# Mutations at the antibody interface with a cyclophilin-like domain

The target was the cyclophilin-like domain-containing protein from *Methanobrevibacter*, possibly one domain of a longer chain.

Target sequence: MKVNDDVFDVELENNSATQELLKALEKSNVTVNATDYGNFEKVGDLGFSLPTNDENFNTSPGDIVLYQGNQISLFYDSHSWSYTKIGKIQNADSNQLKDILGTGDVVLELSLK

Starting antibody, heavy-chain and light-chain variable domains: VH: EVQLVESGGGLVQPGGSLRLSCAASGFTVKNSAISWVRQAPGKGLEWVATINGSGGNTYYLDSVKGRFTISRDSSKNTLYLQMNSLRAEDTAVYYCAPLDKLKGGYWGQGTLVTVSS VL: DIQMTQSPSSLSASVGDRVTITCKASQNINTVLAWYQQKPGKAPKTLIYLASKLHTGVPSRFSGSGSGTDFTLTISSLQPEDFATYFCLQQYTERWTFGQGTKVEIK

Backbone model:
Amino acid sequence: MKVNDDVFDVELENNSATQELLKALEKSNVTVNATDYGNFEKVGDLGFSLPTNDENFNTSPGDIVLYQGNQISLFYDSHSWSYTKIGKIQNADSNQLKDILGTGDVVLELSLK
Amino acid sequence: EVQLVESGGGLVQPGGSLRLSCAASGFTVKNSAISWVRQAPGKGLEWVATINGSGGNTYYLDSVKGRFTISRDSSKNTLYLQMNSLRAEDTAVYYCAPLDKLKGGYWGQGTLVTVSS
Amino acid sequence: DIQMTQSPSSLSASVGDRVTITCKASQNINTVLAWYQQKPGKAPKTLIYLASKLHTGVPSRFSGSGSGTDFTLTISSLQPEDFATYFCLQQYTERWTFGQGTKVEIK
């Protein structure tokens, strides 16, 4: 995952959503224009729908989730809500993520290595 | 564009039942956090119930718990509120209201429920 | 549950006045707070979401601020159509909580 100009590795969950997401990424990169929600996540429209396996959980910095089947969120703080897990950013702590995400909109780019 | 049309309100006697409907367009009820909110005549707004996520977790105002059931039909993109054992204090206009993280919330026009002998 | 306390319960103001309404949460809700306007006999209308973002079509004289527990709705120059009741709402949890409302009346 690329957040503006910063590149991170993502450890994916193994579920129907991530399987369909991987198929989409084999065809092209996915760009998400994400806005801040609640000072704990950046959320944006995926541009297509994925299967959902929503569960309640408390998020942590670096969590990536699918919301409402058509939105991707990157968390930099915690929130208890119903989401489908997609993956987790590696090699970045909560302070680094908060600094990179800052205030305002970000551009998320999903790609295969 | 999001549109919400509540229906199913009417006059009912205490102890009776009604089922309210909220027909939605412009978002998917299946995956959304959606609530019922009510307003008694001359009173403020009061949250009644929420359904959240495709797993269908439900939450209720204490005074309606056990009497009201929030549910949805994904094939019709419609939210429901089944109201049983109705009381005079349940008299209100009932609204459905989704949470939308990107665009903010929306309201329908409401449906009036009157519980009177 | 999270309690929402609005102040004042009512106020009287003249056209052109600056009006400030506050809402206090009993615990941290980050910025997940909305403001609504309601006129008699009408459904509520969304003004502000995420504490400070204007909803589509809302005039720029409305503004919101705050985070955590203390939130403010400001009308910079009150217009005749702004006489209404205003509510705050937290949506940080699935169990939503409204403020009791603030009635804005013409002086």

Structures and shifts in binding alike were computed, and no measurement has confirmed them. Antibody residues are numbered sequentially along each chain as shown.

## CDR-H2 and CDR-L1 at the target's loops

The first variant combined heavy-chain G55K with light-chain N30K, and its predicted affinity for the target was higher than that of the starting antibody. Heavy-chain G55, in CDR-H2, had made only slight contact with target D54, whereas K55 formed a hydrogen bond with target N53. In CDR-L1, light-chain N30 had hydrogen-bonded to the backbone of target G38 and lain against target F40; K30 kept only the contact with F40. The likeliest benefit came from the long, polar lysine at position 55, which could reach a partner that glycine, lacking a side chain, could not. The two mutations were not separated, however. Both were carried forward, and this variant became the parent.

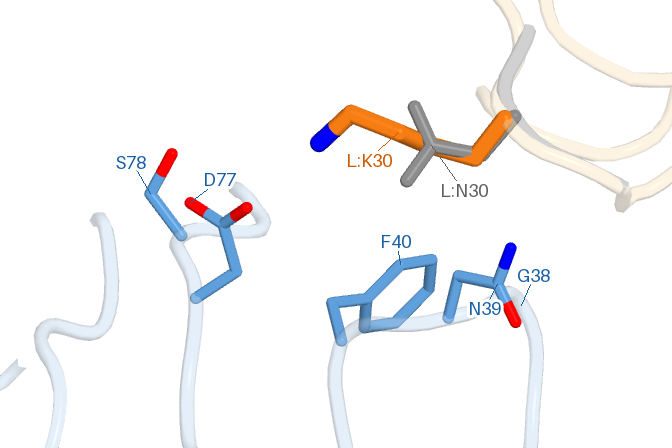
Close-up of light-chain N30K with target residues G38, N39, F40, D77 and S78; the old side chain is gray, the new one orange and the target's residues blue. Dashes in these pictures mark polar contacts in a single prediction; the text counts only contacts that most of the models share.

The next variant carried heavy-chain N52L and light-chain T31V, and was computed to be a looser binder than the parent. Heavy-chain L52 kept the contact that N52 had made with target W81 and added one with target S82. Light-chain V31 still rested against target G38 and N39, as T31 had. What disappeared was a hydrogen bond between neighbouring heavy-chain S54 and target T52, and this loss may have outweighed the added nonpolar contact. The parent was retained.

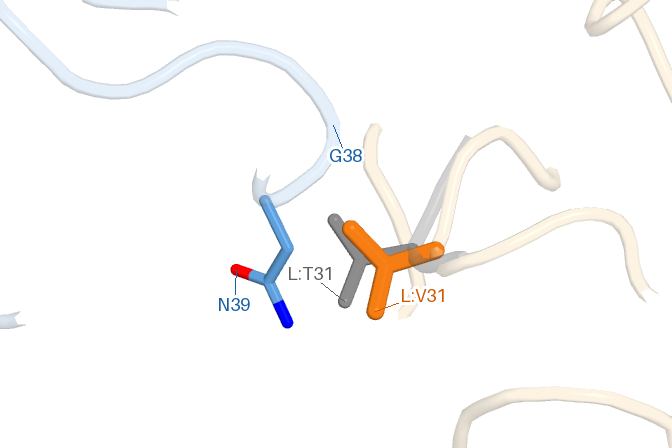
Close-up of light-chain T31V with target residues G38 and N39.

## CDR-H1 beside target Q68

With heavy-chain S32D and light-chain K53R, the bond with the target was modelled as weaker than in the parent. Heavy-chain S32, in CDR-H1, had only grazed target Q68, while D32 hydrogen-bonded to it and made closer contact. In CDR-L2, light-chain R53 preserved the hydrogen bond that K53 had made to the backbone of target D36. The contacts therefore do not explain the decline, and the parent was unchanged.

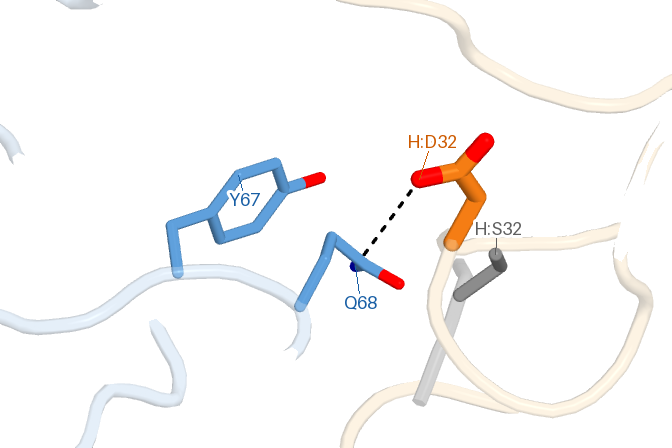
Close-up of heavy-chain S32D with target residues Y67 and Q68.

A variant with heavy-chain S32H and N52H and light-chain V32D was predicted to form its complex much less readily than the parent. The model found no reliable placement for it, so no new contacts can be described. In the parent, heavy-chain N52 had contacted target W81, and light-chain V32 had lain against the target's aromatic Y37 and F40. Placing a charged aspartate against those two rings was probably unfavourable, although the two histidines may also have contributed. None of the three mutations was kept.

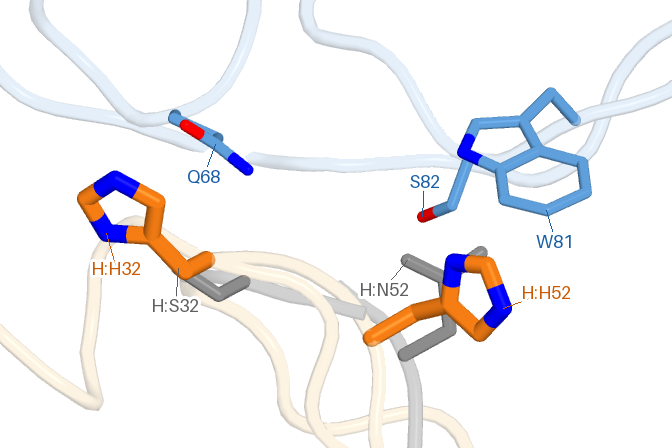
Close-up of heavy-chain N52H and S32H, with the variant laid onto the earlier design's pose and target residues Q68, W81 and S82 shown.

## Contacts shared by CDR-H2, CDR-H3 and CDR-L3

After heavy-chain S54R and L102Y together with light-chain Y92L, the predicted affinity was far lower than the parent's, again without a dependable pose. All three original residues had been in contact with the target. Heavy-chain S54 had hydrogen-bonded to target T52 and D54, heavy-chain L102 had rested against target V43 and Q71, and light-chain Y92 had covered target F40 and H79 while its backbone hydrogen-bonded to H79. Replacing the small S54 with a much larger arginine is one plausible cause, but the variant cannot apportion the damage. The parent stood.

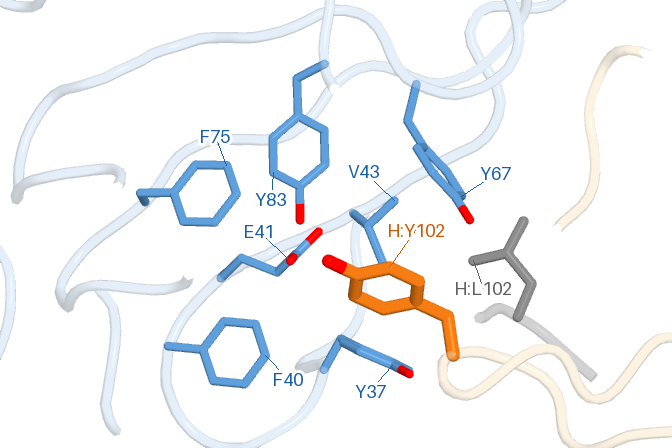
Close-up of heavy-chain L102Y, with the variant laid onto the earlier design's pose and target residues Y37, F40, E41, V43, Y67, F75 and Y83 shown.

## The surface around target W81

Heavy-chain N52I and light-chain E94K were tried together, and in this model they left the antibody neither better nor worse than the parent at binding the target. Heavy-chain I52 touched target W81, as N52 had, and also S82. In CDR-L3, light-chain K94 kept the contact of E94 with W81 and gained a hydrogen bond to target N56. These extra contacts brought no predicted advantage, for reasons the model does not reveal. Neither mutation was carried forward.

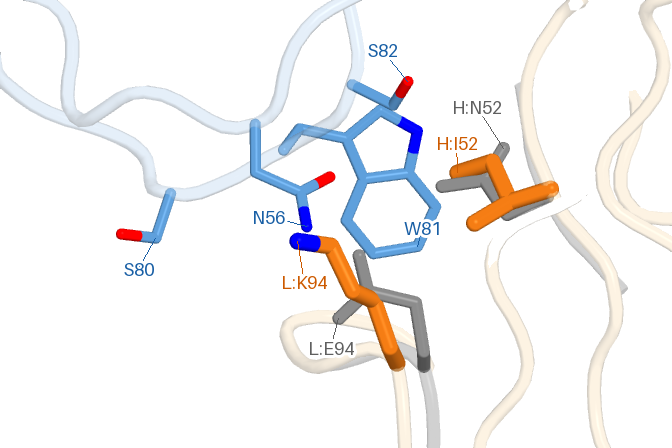
Close-up of light-chain E94K and heavy-chain N52I with target residues N56, S80, W81 and S82.

Heavy-chain N52I then returned alongside heavy-chain S32A and N57E, and the predicted affinity was higher than the parent's. Position 52 again contacted target W81 and S82. Heavy-chain A32 stayed at the margin of target Q68, much as S32 had. At the end of CDR-H2, N57 had hydrogen-bonded to target N56; E57 made only slight contact there, while light-chain E94 gained a hydrogen bond to that same residue. Nonpolar isoleucine suits the broad ring system of W81, but N52I had given no advantage beside E94K, so the gain belongs to the combination. All three mutations passed into the new parent.

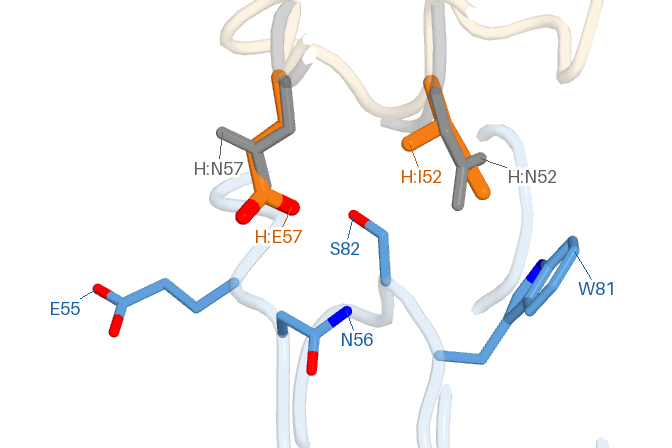
Close-up of heavy-chain N52I and N57E with target residues E55, N56, W81 and S82.

## CDR-H3 and target E41

The variant with heavy-chain A32T and K101G was expected to bind less tightly than the parent. Heavy-chain T32 gained a hydrogen bond to target Q68. In CDR-H3, however, K101 had formed a salt bridge with target E41, hydrogen-bonded to target Y83 and lain along target Y37 and Y67, whereas G101 did little more than brush Y37. Neighbouring heavy-chain L102 gained a contact with Y37. Losing the only positive charge paired with E41 probably mattered most, although A32T was changed at the same time. The parent was kept.

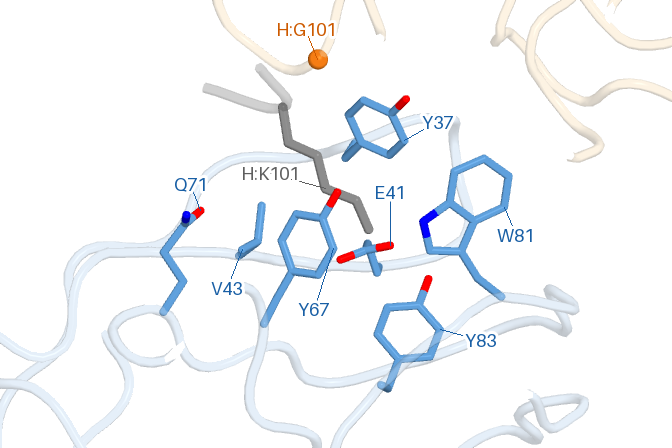
Close-up of heavy-chain K101G with target residues Y37, E41, V43, Y67, Q71, W81 and Y83.

Heavy-chain S54R was next paired with heavy-chain L99S, and the computed outcome was a much looser binder than the parent, with no trustworthy pose. S54 had again been hydrogen-bonding to target T52 and D54, and L99, in CDR-H3, had been in contact with target W81. Serine offers W81 far less nonpolar surface than leucine does, which may have added to any difficulty caused by the bulky R54. Both mutations were dropped.

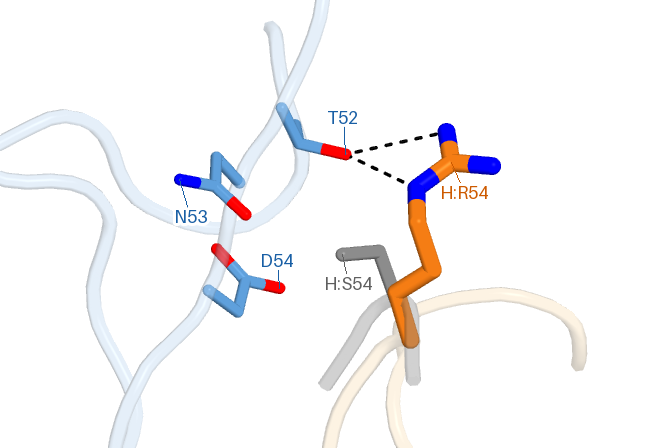
Close-up of heavy-chain S54R with target residues T52, N53 and D54.

## CDR-H3 at target V43, with CDR-L1 at target F40

In the variant with heavy-chain L102V and light-chain K30I, the bond with the target was predicted to be far weaker than in the parent, and the modelled complex was unreliable. Heavy-chain L102 had contacted target V43, and light-chain K30 had lain against target F40. Valine is smaller than leucine but still nonpolar, so its shorter reach seems a thin explanation for so large a fall. The cause remains open, and the parent was unchanged.

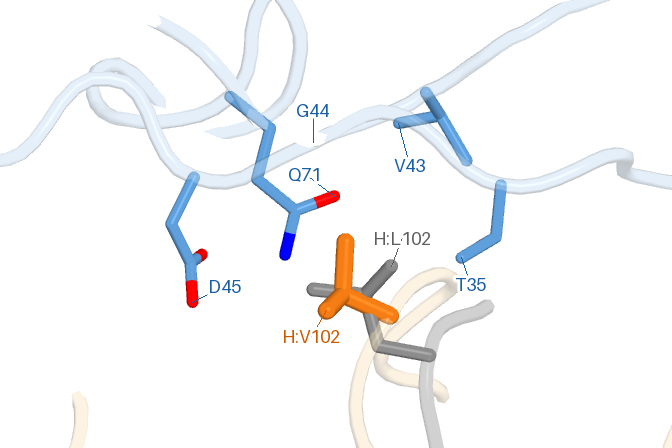
Close-up of heavy-chain L102V with target residues T35, V43, G44, D45 and Q71.

The variant with heavy-chain S54Y and E57T and light-chain K30R was likewise modelled as forming its complex far less readily than the parent, and no confident structure emerged. Light-chain K30R preserved the positive charge beside target F40, and heavy-chain E57 had touched target N56 only lightly. S54 had held the hydrogen bonds to target T52 and D54, so the bulk of tyrosine at that position is the more likely problem, though this was not isolated. The parent remained.

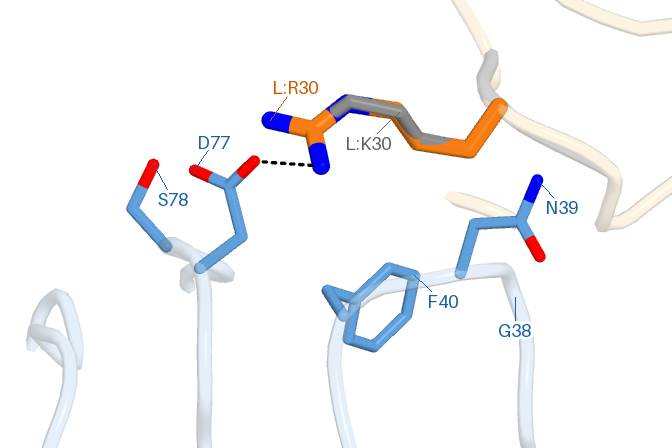
Close-up of light-chain K30R with target residues G38, N39, F40, D77 and S78.

## The light-chain loops at target F40, H79 and N56

After light-chain T31K and Y92R, the predicted affinity for the target was much lower than the parent's, and the pose could not be trusted. T31, in CDR-L1, had contacted target G38. Y92, in CDR-L3, had covered target F40 and H79, with a backbone hydrogen bond to H79. Arginine replaced an aromatic ring with a flexible charged chain, which may suit F40 and H79 less well; the share due to T31K is unknown. Neither mutation was retained.

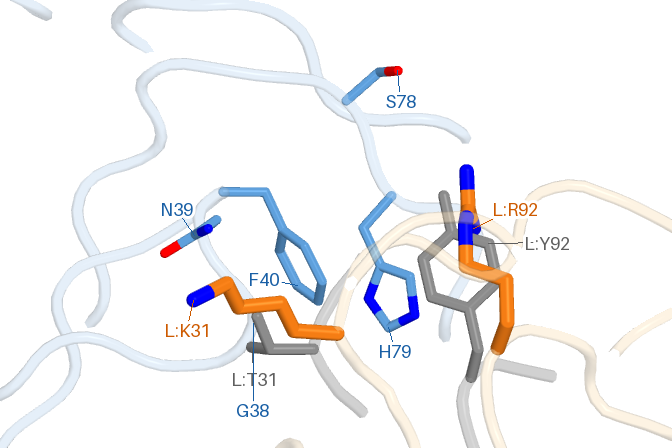
Close-up of light-chain Y92R and T31K, with the variant laid onto the earlier design's pose and target residues G38, N39, F40, S78 and H79 shown.

Light-chain Y92L and E94L, both in CDR-L3, appeared in this model to leave the antibody far worse than the parent at binding the target, once more without a reliable pose. Y92 had made the contacts with target F40 and H79 just described, while E94 had hydrogen-bonded to target N56 and rested against target W81. Leucine is nonpolar but not aromatic, and it cannot replace the hydrogen bond of E94. Either loss could have contributed, and the parent stayed in place.

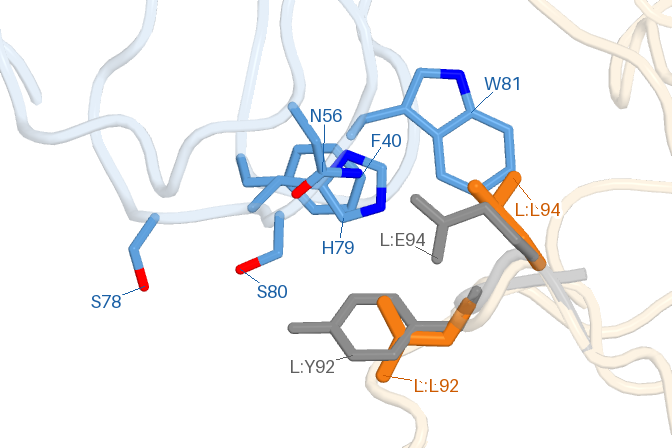
Close-up of light-chain Y92L and E94L, with the variant laid onto the earlier design's pose and target residues F40, N56, S78, H79, S80 and W81 shown.

## The outer part of CDR-H3

A variant with heavy-chain D100M and K103E was predicted to have a higher affinity for the target than the parent. Neither original residue had a steady contact with the target. M100 came only marginally close to target Y37, and E103 remained without a partner. The contacts do not account for the gain, and any effect within the antibody itself would be speculation. Both mutations were carried into the new parent.

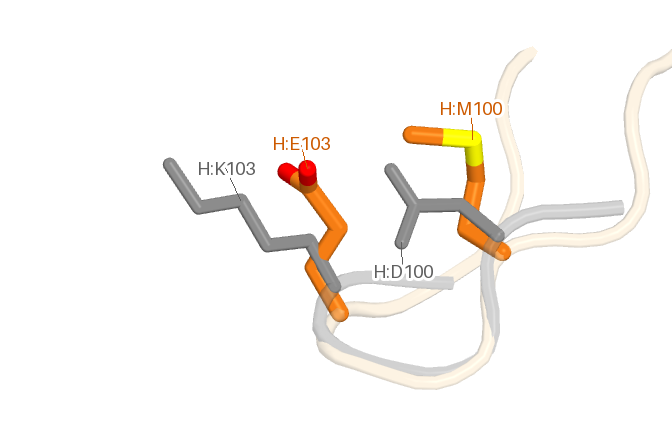
Close-up of heavy-chain D100M and K103E, where no target residue is close enough to be drawn.

## CDR-H3 and CDR-L1 revisited

The variant with heavy-chain L102R and light-chain K30Y and T93S was computed to bind about as well as the parent. Heavy-chain R102 still contacted target V43, exchanging target Q71 for G44. Light-chain Y30 stayed against target F40, reached target D77 and hydrogen-bonded to target D77 and S78. Light-chain S93, like T93, sat at the edge of target W81. Heavy-chain E57 also gained a hydrogen bond to target S82, and light-chain Y92 one to the backbone of target S78. The longer list of contacts did not translate into a predicted gain, and the parent was kept.

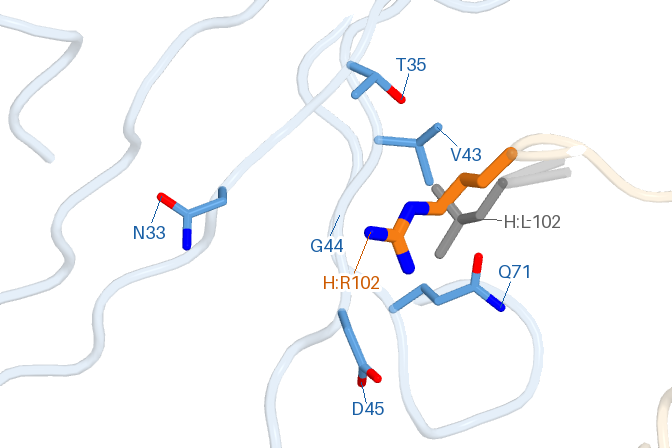
Close-up of heavy-chain L102R with target residues N33, T35, V43, G44, D45 and Q71.

## CDR-H2 and CDR-L3 around target E55 and N56

With heavy-chain K55R and Y59W and light-chain E94D, the predicted bond with the target was weaker than in the parent. Heavy-chain K55 had hydrogen-bonded to target N53 and formed a salt bridge with target E55; R55 instead hydrogen-bonded to the backbone of target D54. Heavy-chain W59 stayed on the fringe of target N56, as Y59 had. Light-chain D94 kept its contact with target W81 but lost the hydrogen bond to N56, perhaps because aspartate is shorter than glutamate. Heavy-chain S54 also lost its hydrogen bond to the backbone of target D54. Several polar contacts thus vanished together, and the parent was not replaced.

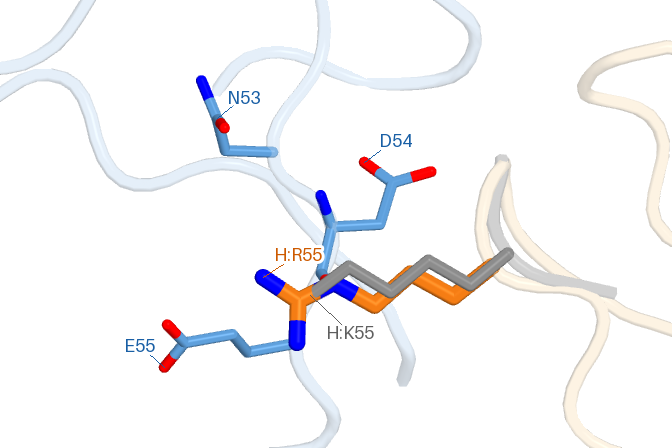
Close-up of heavy-chain K55R with target residues N53, D54 and E55.

## The final antibody and what this target favors

The last parent was therefore the best design overall. It carried heavy-chain S32A, N52I, G55K, N57E, D100M and K103E, and light-chain N30K. Its predicted binding was far better than that of the starting antibody.

Final antibody, heavy-chain and light-chain variable domains: VH: EVQLVESGGGLVQPGGSLRLSCAASGFTVKNAAISWVRQAPGKGLEWVATIIGSKGETYYLDSVKGRFTISRDSSKNTLYLQMNSLRAEDTAVYYCAPLMKLEGGYWGQGTLVTVSS VL: DIQMTQSPSSLSASVGDRVTITCKASQNIKTVLAWYQQKPGKAPKTLIYLASKLHTGVPSRFSGSGSGTDFTLTISSLQPEDFATYFCLQQYTERWTFGQGTKVEIK

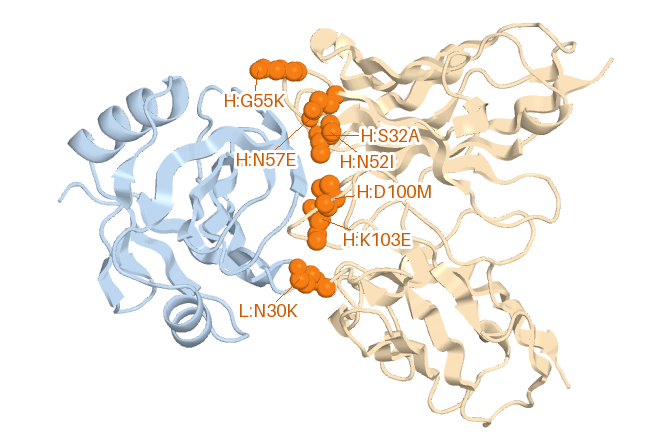
The whole final complex, with the target pale blue, the binder pale orange and the side chains that differ from the start shown as orange spheres.

The predictions favored a binder that combined nonpolar and aromatic contacts with well-placed charges. On the heavy chain, K101 supplied a positive charge for target E41, and its loss to glycine accompanied weaker predicted binding. K55 did the same for target E55; the one variant with arginine there fared worse, though alongside other mutations. Position 54 favored a small, hydrogen-bonding serine facing target T52 and D54, since every variant with arginine or tyrosine there fell sharply. Target W81 called for nonpolar neighbours, with L99 and I52 in the best design, but N52L did not share the success of N52I.

On the light chain, Y92 was best left aromatic against target F40 and H79, as both leucine and arginine accompanied large losses. V32 suited target Y37 and F40, where a charged aspartate appeared in a failed combination. E94 served target N56 and W81; lysine was tolerated there, whereas aspartate and leucine came with losses.

Some positions resist a simple rule. Heavy-chain L102 gave way to arginine without predicted cost, yet valine and tyrosine appeared in variants that fell far. Light-chain K30 could become tyrosine, while isoleucine and arginine sat in poor combinations. Because nearly every result came from mutations made together, these preferences are best treated as hypotheses. The predictions favor keeping the charge pairs and the aromatic light-chain contact, and avoiding bulk at heavy-chain position 54. They also caution against judging a mutation by its number of contacts alone.